# Mutating a minibinder against the Burkholderia beta sliding clamp

The target was the beta sliding clamp of Burkholderia, the protein that tethers DNA polymerase to DNA. The sequence used may cover only part of it.

Target sequence: MLAAHQDIRYYLNGVFIEATPFETRLVATDGHKAGVFRYAVENDVSDGATAEVIIPHDAIDKLKVAKSDLTAVVRLEVDDRQCALCVDAMSARIQFVAVDGRYPDYRRIFPKTMSGVPGQYRADLLMDFAKAAKLLIKKSPAVMPRLTYDGNCARVSFDDYDDFAGVVMGWQIPAASKTRPADTSWI

Starting binder, 67 residues: MKIEREDGKRIVTFPTKNGEKTKTYPDNENFYDIEFGPRQLKFIYALYALSNPELKKKAEELIKKLT

Co-folded model of the target and the binder:
């Protein structure tokens, strides 16, 4: 699905926020992989409603995070598309205009059942999960993405982190490629 | 955070470094106040940014600084 999309404007160079009264979800995708965090919290969102905001990367870059502060909270104030990221402990306020666009339905990217059929995956995509996880997971050696296979895609998770779900698309060799699988039967 | 509604206003109580703070806002339909962790935001952002040639260096520097 992701790799077959010709209109990449759905990615919008930002992070998608989906919030209900008791849950916030943070979503990003680059067309080859995706990740979702869920954050259980009480939000100022009306019962039965969902708030949707795309935070542009420039606003995210301005947000400072202390190296050792794992308990910090950010509040996102939304008034139509006029938004602010607020860190009360630092009295910091980052104003931005939400990205004007419709984010893809990220739920459709994730396979519903897992066949267990192995596939081929780009090592750089897998490494991106491991590198990004260092921002949250400081335990060594526990920062290893775990794959659960469904042939030409796989779910990605980290042990002990039930609130993160990832997916990676399988490696597809272009039809113009004239390569062949190596013959390693000499082992 | 805790949210109470009274007389056409929202009364929001949230934790801070110095204890709880309370703010009052107009109770209109299109104003939201949403919470999440900034570390989770940076993680999700980095997952996208590491594969984007224009953002990759910034993402790698961020990871280095915080690890």

The site combined an exposed strand (target Val74 to Val78), a loop around target Asp44, and a largely hydrophobic sheet flanked by helices. The binder paired its fourth strand with the exposed one and laid its first helix against the sheet.

All structures and outcomes here are model predictions, untested by experiment. Each candidate was compared with its parent, the best design up to that point, and every mutation was in the binder.

## 1. G37V + I44A

Binder Gly37, in a loop, only grazed the target, whereas Ile44, in the first helix, pressed into the target's sheet around Val15, Leu26 and Phe37. The pair was expected to enhance affinity and became the parent.

Val37 rested on target Tyr39, Ala44 retained target Val15 and Phe37, and binder Gln40 gained hydrogen bonds. A smaller side chain may have let the helix settle better, although neither mutation was tried alone.

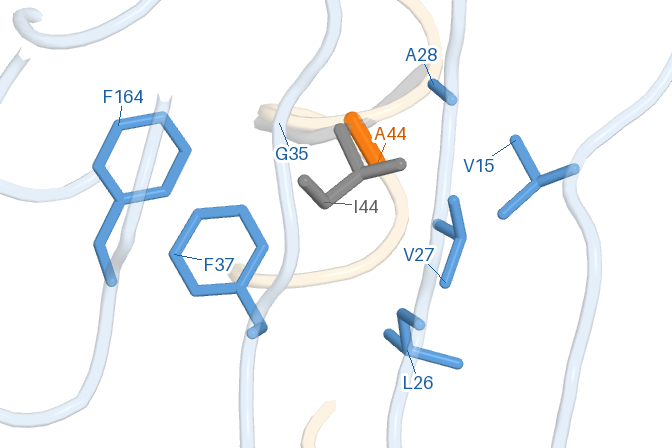
I44A near target Val15, Leu26 and Phe37, with the old side chain gray, the new one orange and target residues blue. Only one of the repeated predictions is pictured each time, with dashes for its possible hydrogen bonds; only those that persist from model to model count as bonds in the text.

## 2. R39W + L50W

In the binder's first helix, Arg39 hydrogen-bonded to the backbone of target Ala66, Lys67 and Leu135, while Leu50 touched target Asp128 and Lys131. The substitutions were expected to reduce affinity and were dropped.

Trp39 reached target Phe37 and Tyr161, and Trp50 added target Ala132. The new packing perhaps could not compensate for arginine's lost hydrogen bonds.

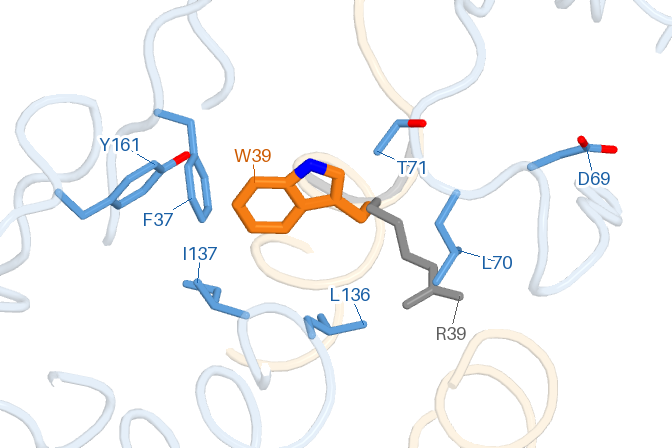
R39W beside target Phe37, Leu70, Leu136 and Tyr161.

## 3. K23R + I34R + L66M

Binder Lys23, in the third strand, formed a salt bridge with target Glu77. Ile34, in the fourth, contacted target Ala19, Thr24 and Leu76, and Leu66, in the second helix, touched target Val65, Lys67 and Leu135. A large reduction in affinity was predicted, so the parent stayed.

Arg23 switched to target Asp88, and Met66 kept leucine's partners. Arg34 placed a charge among target Ala19, Leu76 and Val78. Removing water from a charged group is costly, making I34R the likeliest culprit, though it was not isolated.

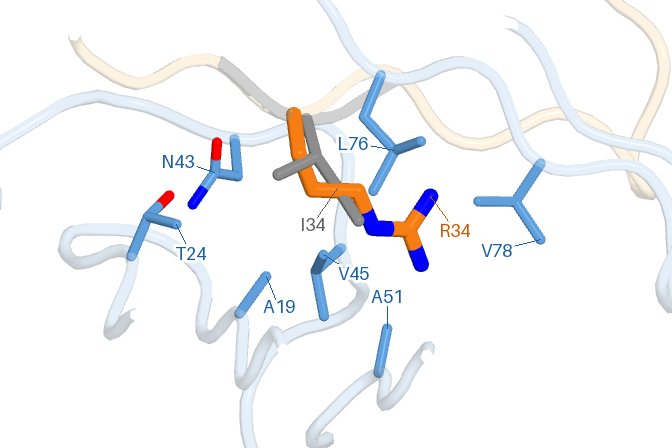
I34R among target Ala19, Thr24, Leu76 and Val78.

## 4. L47Q + I63T

Binder Leu47, in the first helix, lay against target Lys33, Phe129 and Phe164; Ile63, in the second, met target Lys131, Lys134 and Leu135. This candidate was expected to reduce affinity and was set aside.

Gln47 hydrogen-bonded to the backbone of target Ala28 but packed only against Phe129, while Thr63 retained only target Leu135. Exchanging hydrophobic packing for polar groups may have been unfavorable, particularly beside the aromatic rings.

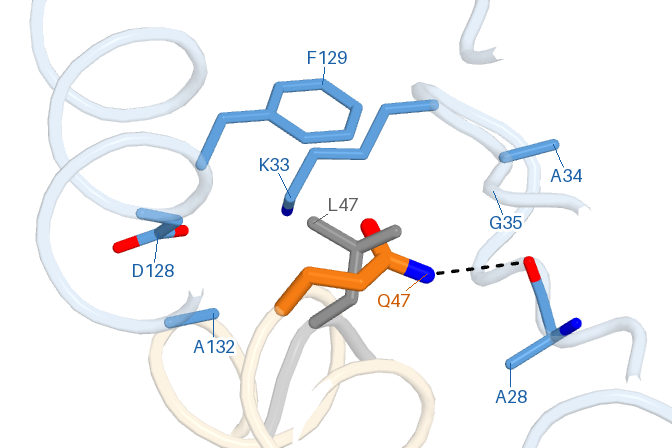
L47Q near target Ala28, Lys33 and Phe129.

## 5. F14Y + D33V

Binder Phe14, in the second strand, leaned on target Arg75. Asp33, in the fourth, formed a salt bridge with that arginine but sat near the target's acidic Asp44 and Glu77. Predicted affinity was about the same, and the parent was retained.

Tyr14 and Val33 both touched target Arg75. Losing the salt bridge may have offset the relief from charge repulsion.

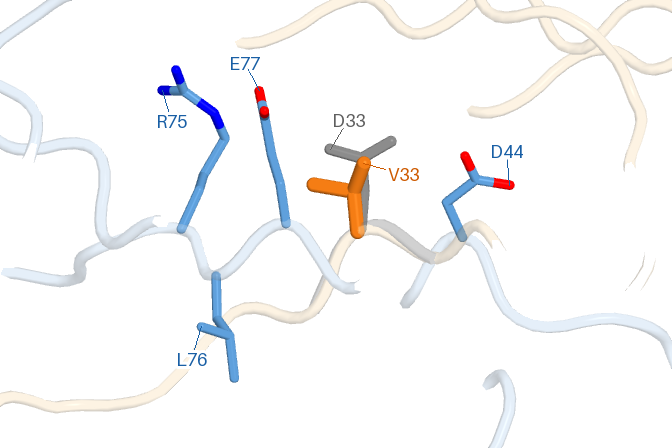
D33V beside target Asp44, Arg75 and Glu77.

## 6. Y25H + A44G + I63P

Binder Tyr25, in the third strand, had no stable target partner. Ala44 touched target Val15 and Phe37, and Ile63 lay along the target helix bearing Lys131. Little change in affinity was expected, and none was carried forward.

His25 and Gly44 made only glancing contact, while Pro63 kept target Leu135. The lost packing apparently mattered little, which hinted that L47Q had been the greater liability in candidate 4.

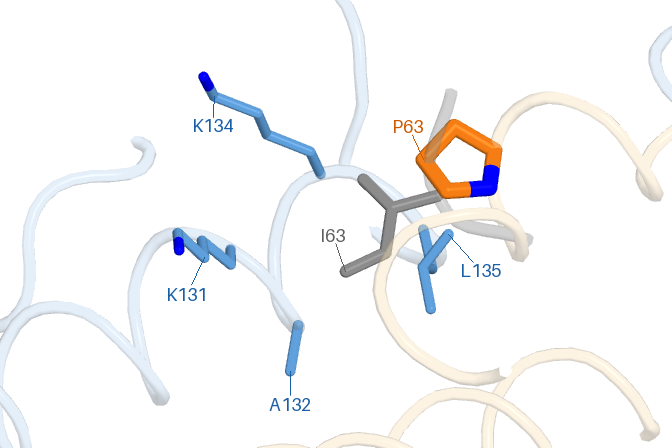
I63P near target Lys131, Lys134 and Leu135.

## 7. F43V + Y45M + L55D

In the binder's first helix, Phe43 occupied a pocket including target Phe37, Phe158 and Phe164, and Tyr45 hydrogen-bonded to target His57. Binder Leu55, in the second helix, also touched that histidine. Together the mutations were expected to reduce affinity, leaving the parent in place.

Val43 no longer reached target Phe158 or Phe164, Met45 lacked the hydrogen bond, and Asp55 had no lasting contact. An underfilled pocket was a plausible cause, but any of these losses could have contributed.

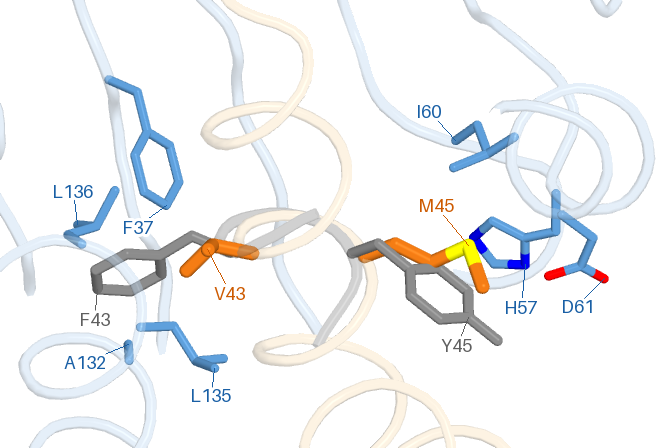
F43V + Y45M with target Phe37, His57, Ile60 and Leu136.

## 8. F31Y + A46K + L66V

Binder Phe31, in a loop, touched target Asp79, and Ala46, in the first helix, touched target Ala132. Leu66 spanned target Val65, Lys67 and Leu135. Reduced affinity was predicted, and the candidate was discarded.

Tyr31 kept its partner, Val66 retained only target Leu135, and Lys46 lay against target Ala132 and Leu135. Either the charge on this nonpolar patch or valine's shorter reach could have been responsible.

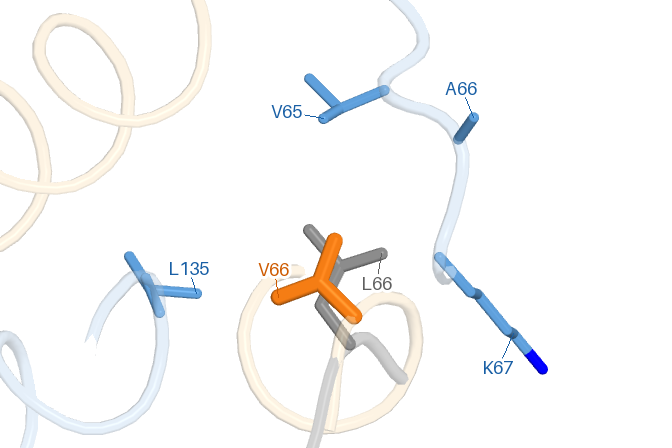
L66V near target Val65, Lys67 and Leu135.

## 9. Y32H + D33H + V37S

In the binder's fourth strand, Tyr32 contacted target Val45, Ala51 and Val78, while Asp33 still faced target Asp44, Arg75 and Glu77. Val37 touched target Tyr39. The combination was expected to enhance affinity, and all three mutations passed into the new parent.

His32 hydrogen-bonded to the backbone of target Asp44, and Ser37 stayed against target Tyr39. His33 packed against both target acids and hydrogen-bonded to Arg75. Unlike valine, histidine may have relieved repulsion while preserving a polar link, although its own share remained unknown.

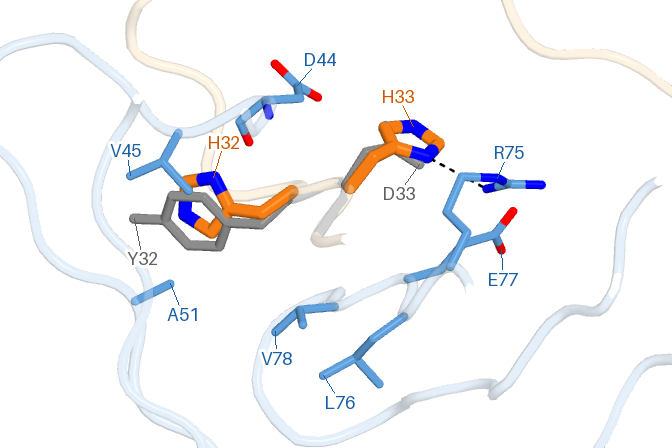
Y32H + D33H among target Asp44, Val45, Arg75 and Glu77.

## 10. F36L + L41Y

Binder Phe36, in the fourth strand, covered a patch including target Ile17, Leu26, Val74 and Leu76. Leu41, in the first helix, met target Val15, Leu26 and Ile60. The pair was expected to reduce affinity and was not kept.

Leu36 retained only target Ile17 and Val74, while Tyr41 exchanged target Val15 for Leu63. The original shapes probably fitted this hydrophobic surface more closely.

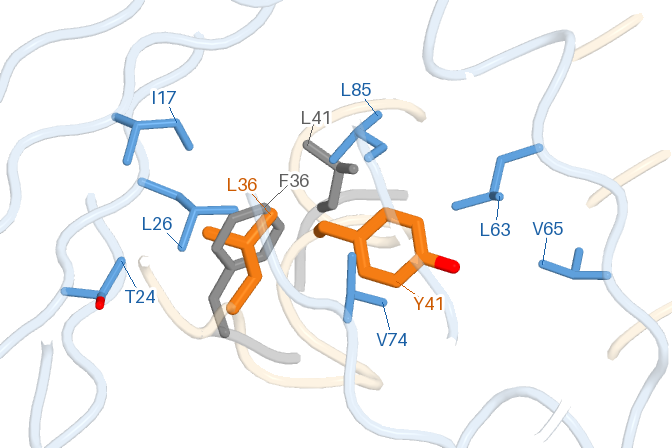
F36L + L41Y near target Ile17, Leu26, Leu63 and Val74.

## 11. H33N + L50Q

Binder His33 contacted target Asp44, Arg75 and Glu77, and Leu50 rested on target Asp128 and Lys131. Expected affinity hardly moved, so the parent remained.

Asn33 hydrogen-bonded to target Asp44 and Arg75, and Gln50 to the backbone of target Asp128. Both positions seemed to accept neutral polar side chains.

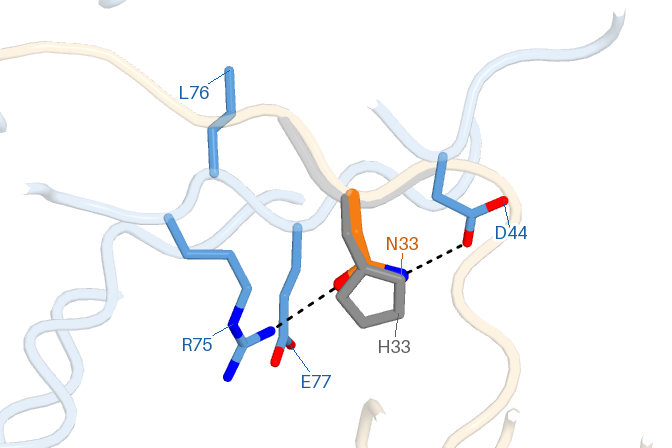
H33N beside target Asp44, Arg75 and Glu77.

## 12. I3K + R10K

Binder Ile3, in the first strand, lay across target Glu42, Asn43 and Asp44. Arg10, in the second, made a salt bridge to target Asp44 and a hydrogen bond to Ser46. The lysines were predicted to reduce affinity and were dropped.

Lys3 hydrogen-bonded to the backbone of target Asn43 but packed less widely. Lys10 kept the salt bridge and lost target Ser46. This acidic loop apparently needed more than complementary charge.

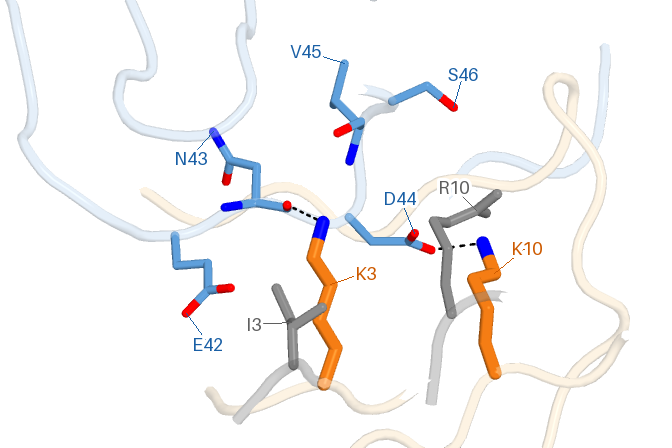
I3K + R10K along target Glu42 to Ser46.

## 13. Y48L + K58N

Binder Tyr48, in the first helix, touched target Asp30, and Lys58, in the second, formed a salt bridge with target Asp61. No appreciable change in affinity was expected, and the parent stood.

Leu48 shifted to target Asn13 and Gly14, while Asn58 scarcely reached target Asp61. The salt bridge may have contributed little, as is common where water competes.

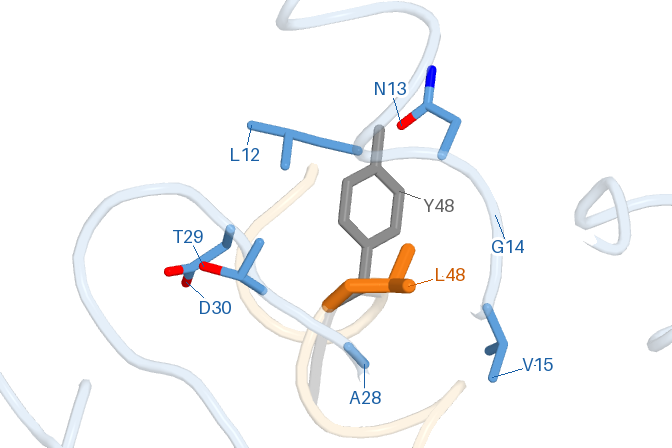
Y48L near target Asn13, Gly14 and Asp30.

## 14. F43Y + A46F

Binder Phe43 sat in the aromatic pocket, and nearby Ala46 touched only target Ala132. Enhanced affinity was predicted, making this candidate the parent.

Tyr43 preserved the aromatic contacts and added target Phe129, also hydrogen-bonding to its backbone. Phe46 covered target Ala132 and Leu135, as lysine had, but without a charge. Either mutation, or both, could have supplied the gain.

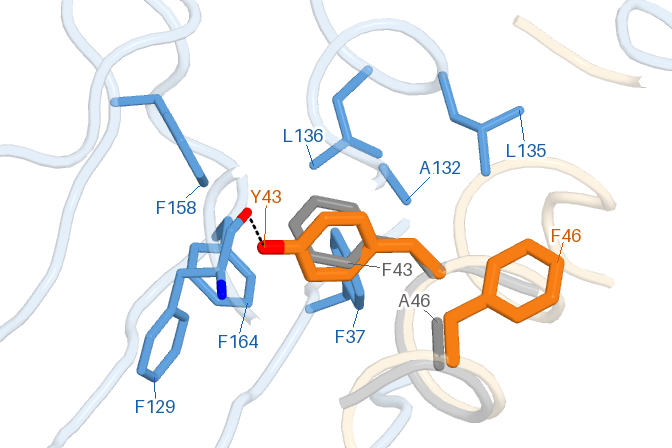
F43Y + A46F among target Phe37, Phe129, Ala132 and Leu135.

## 15. F36H + L41M

Binder Phe36 contacted target Ile17, Thr24, Leu26, Val74 and Leu76, while Leu41 touched target Val15, Leu26 and Ile60. These mutations were expected to reduce affinity and were not adopted.

Met41 reached additional hydrophobic residues, but His36 lost packing against target Ile17, Val74 and Leu76. As in candidate 10, this suggested a preference for phenylalanine at binder position 36, although Leu41 changed both times.

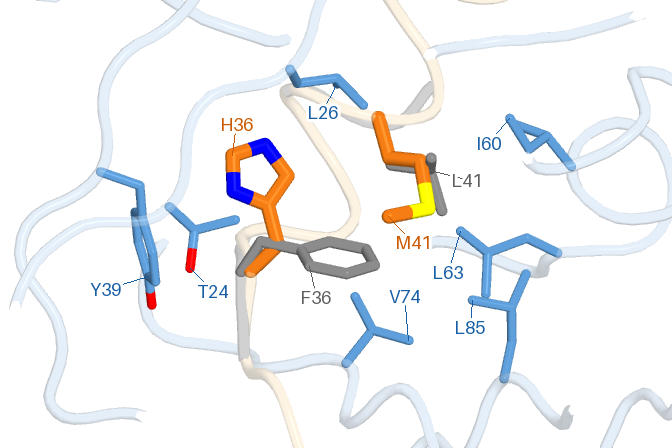
F36H + L41M near target Thr24, Leu26, Ile60 and Val74.

## The final design

Candidate 14 was the best overall, with predicted affinity far above that of the start. It carried Y32H + D33H + G37S + F43Y + I44A + A46F, and its interface was modelled with confidence.

Final sequence: MKIEREDGKRIVTFPTKNGEKTKTYPDNENFHHIEFSPRQLKYAYFLYALSNPELKKKAEELIKKLT

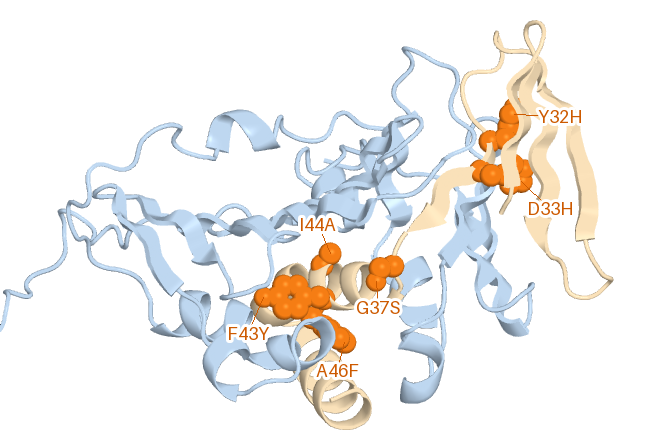
The final complex, with the target pale blue, the binder pale orange and side chains that differ from the start as orange spheres.

## What this target wants from a binder

The predictions favored a binder strand paired with target Val74 to Val78, with hydrophobic Ile34 and Phe36 and a neutral hydrogen-bonding residue, histidine or asparagine, at position 33. Binder Ile3 and Arg10 suited the neighboring acidic loop.

Along the binder's first helix, they favored Arg39 for backbone hydrogen bonds, leucines at 41 and 47, aromatic rings at 43 and 46, and a small residue at 44. Binder positions 48, 58 and 63 appeared more tolerant.

They argued against charges at binder positions 34 and 46, smaller side chains at 36 and 43, and a polar one at 47. Because mutations always came in groups, each of these preferences remained an inference.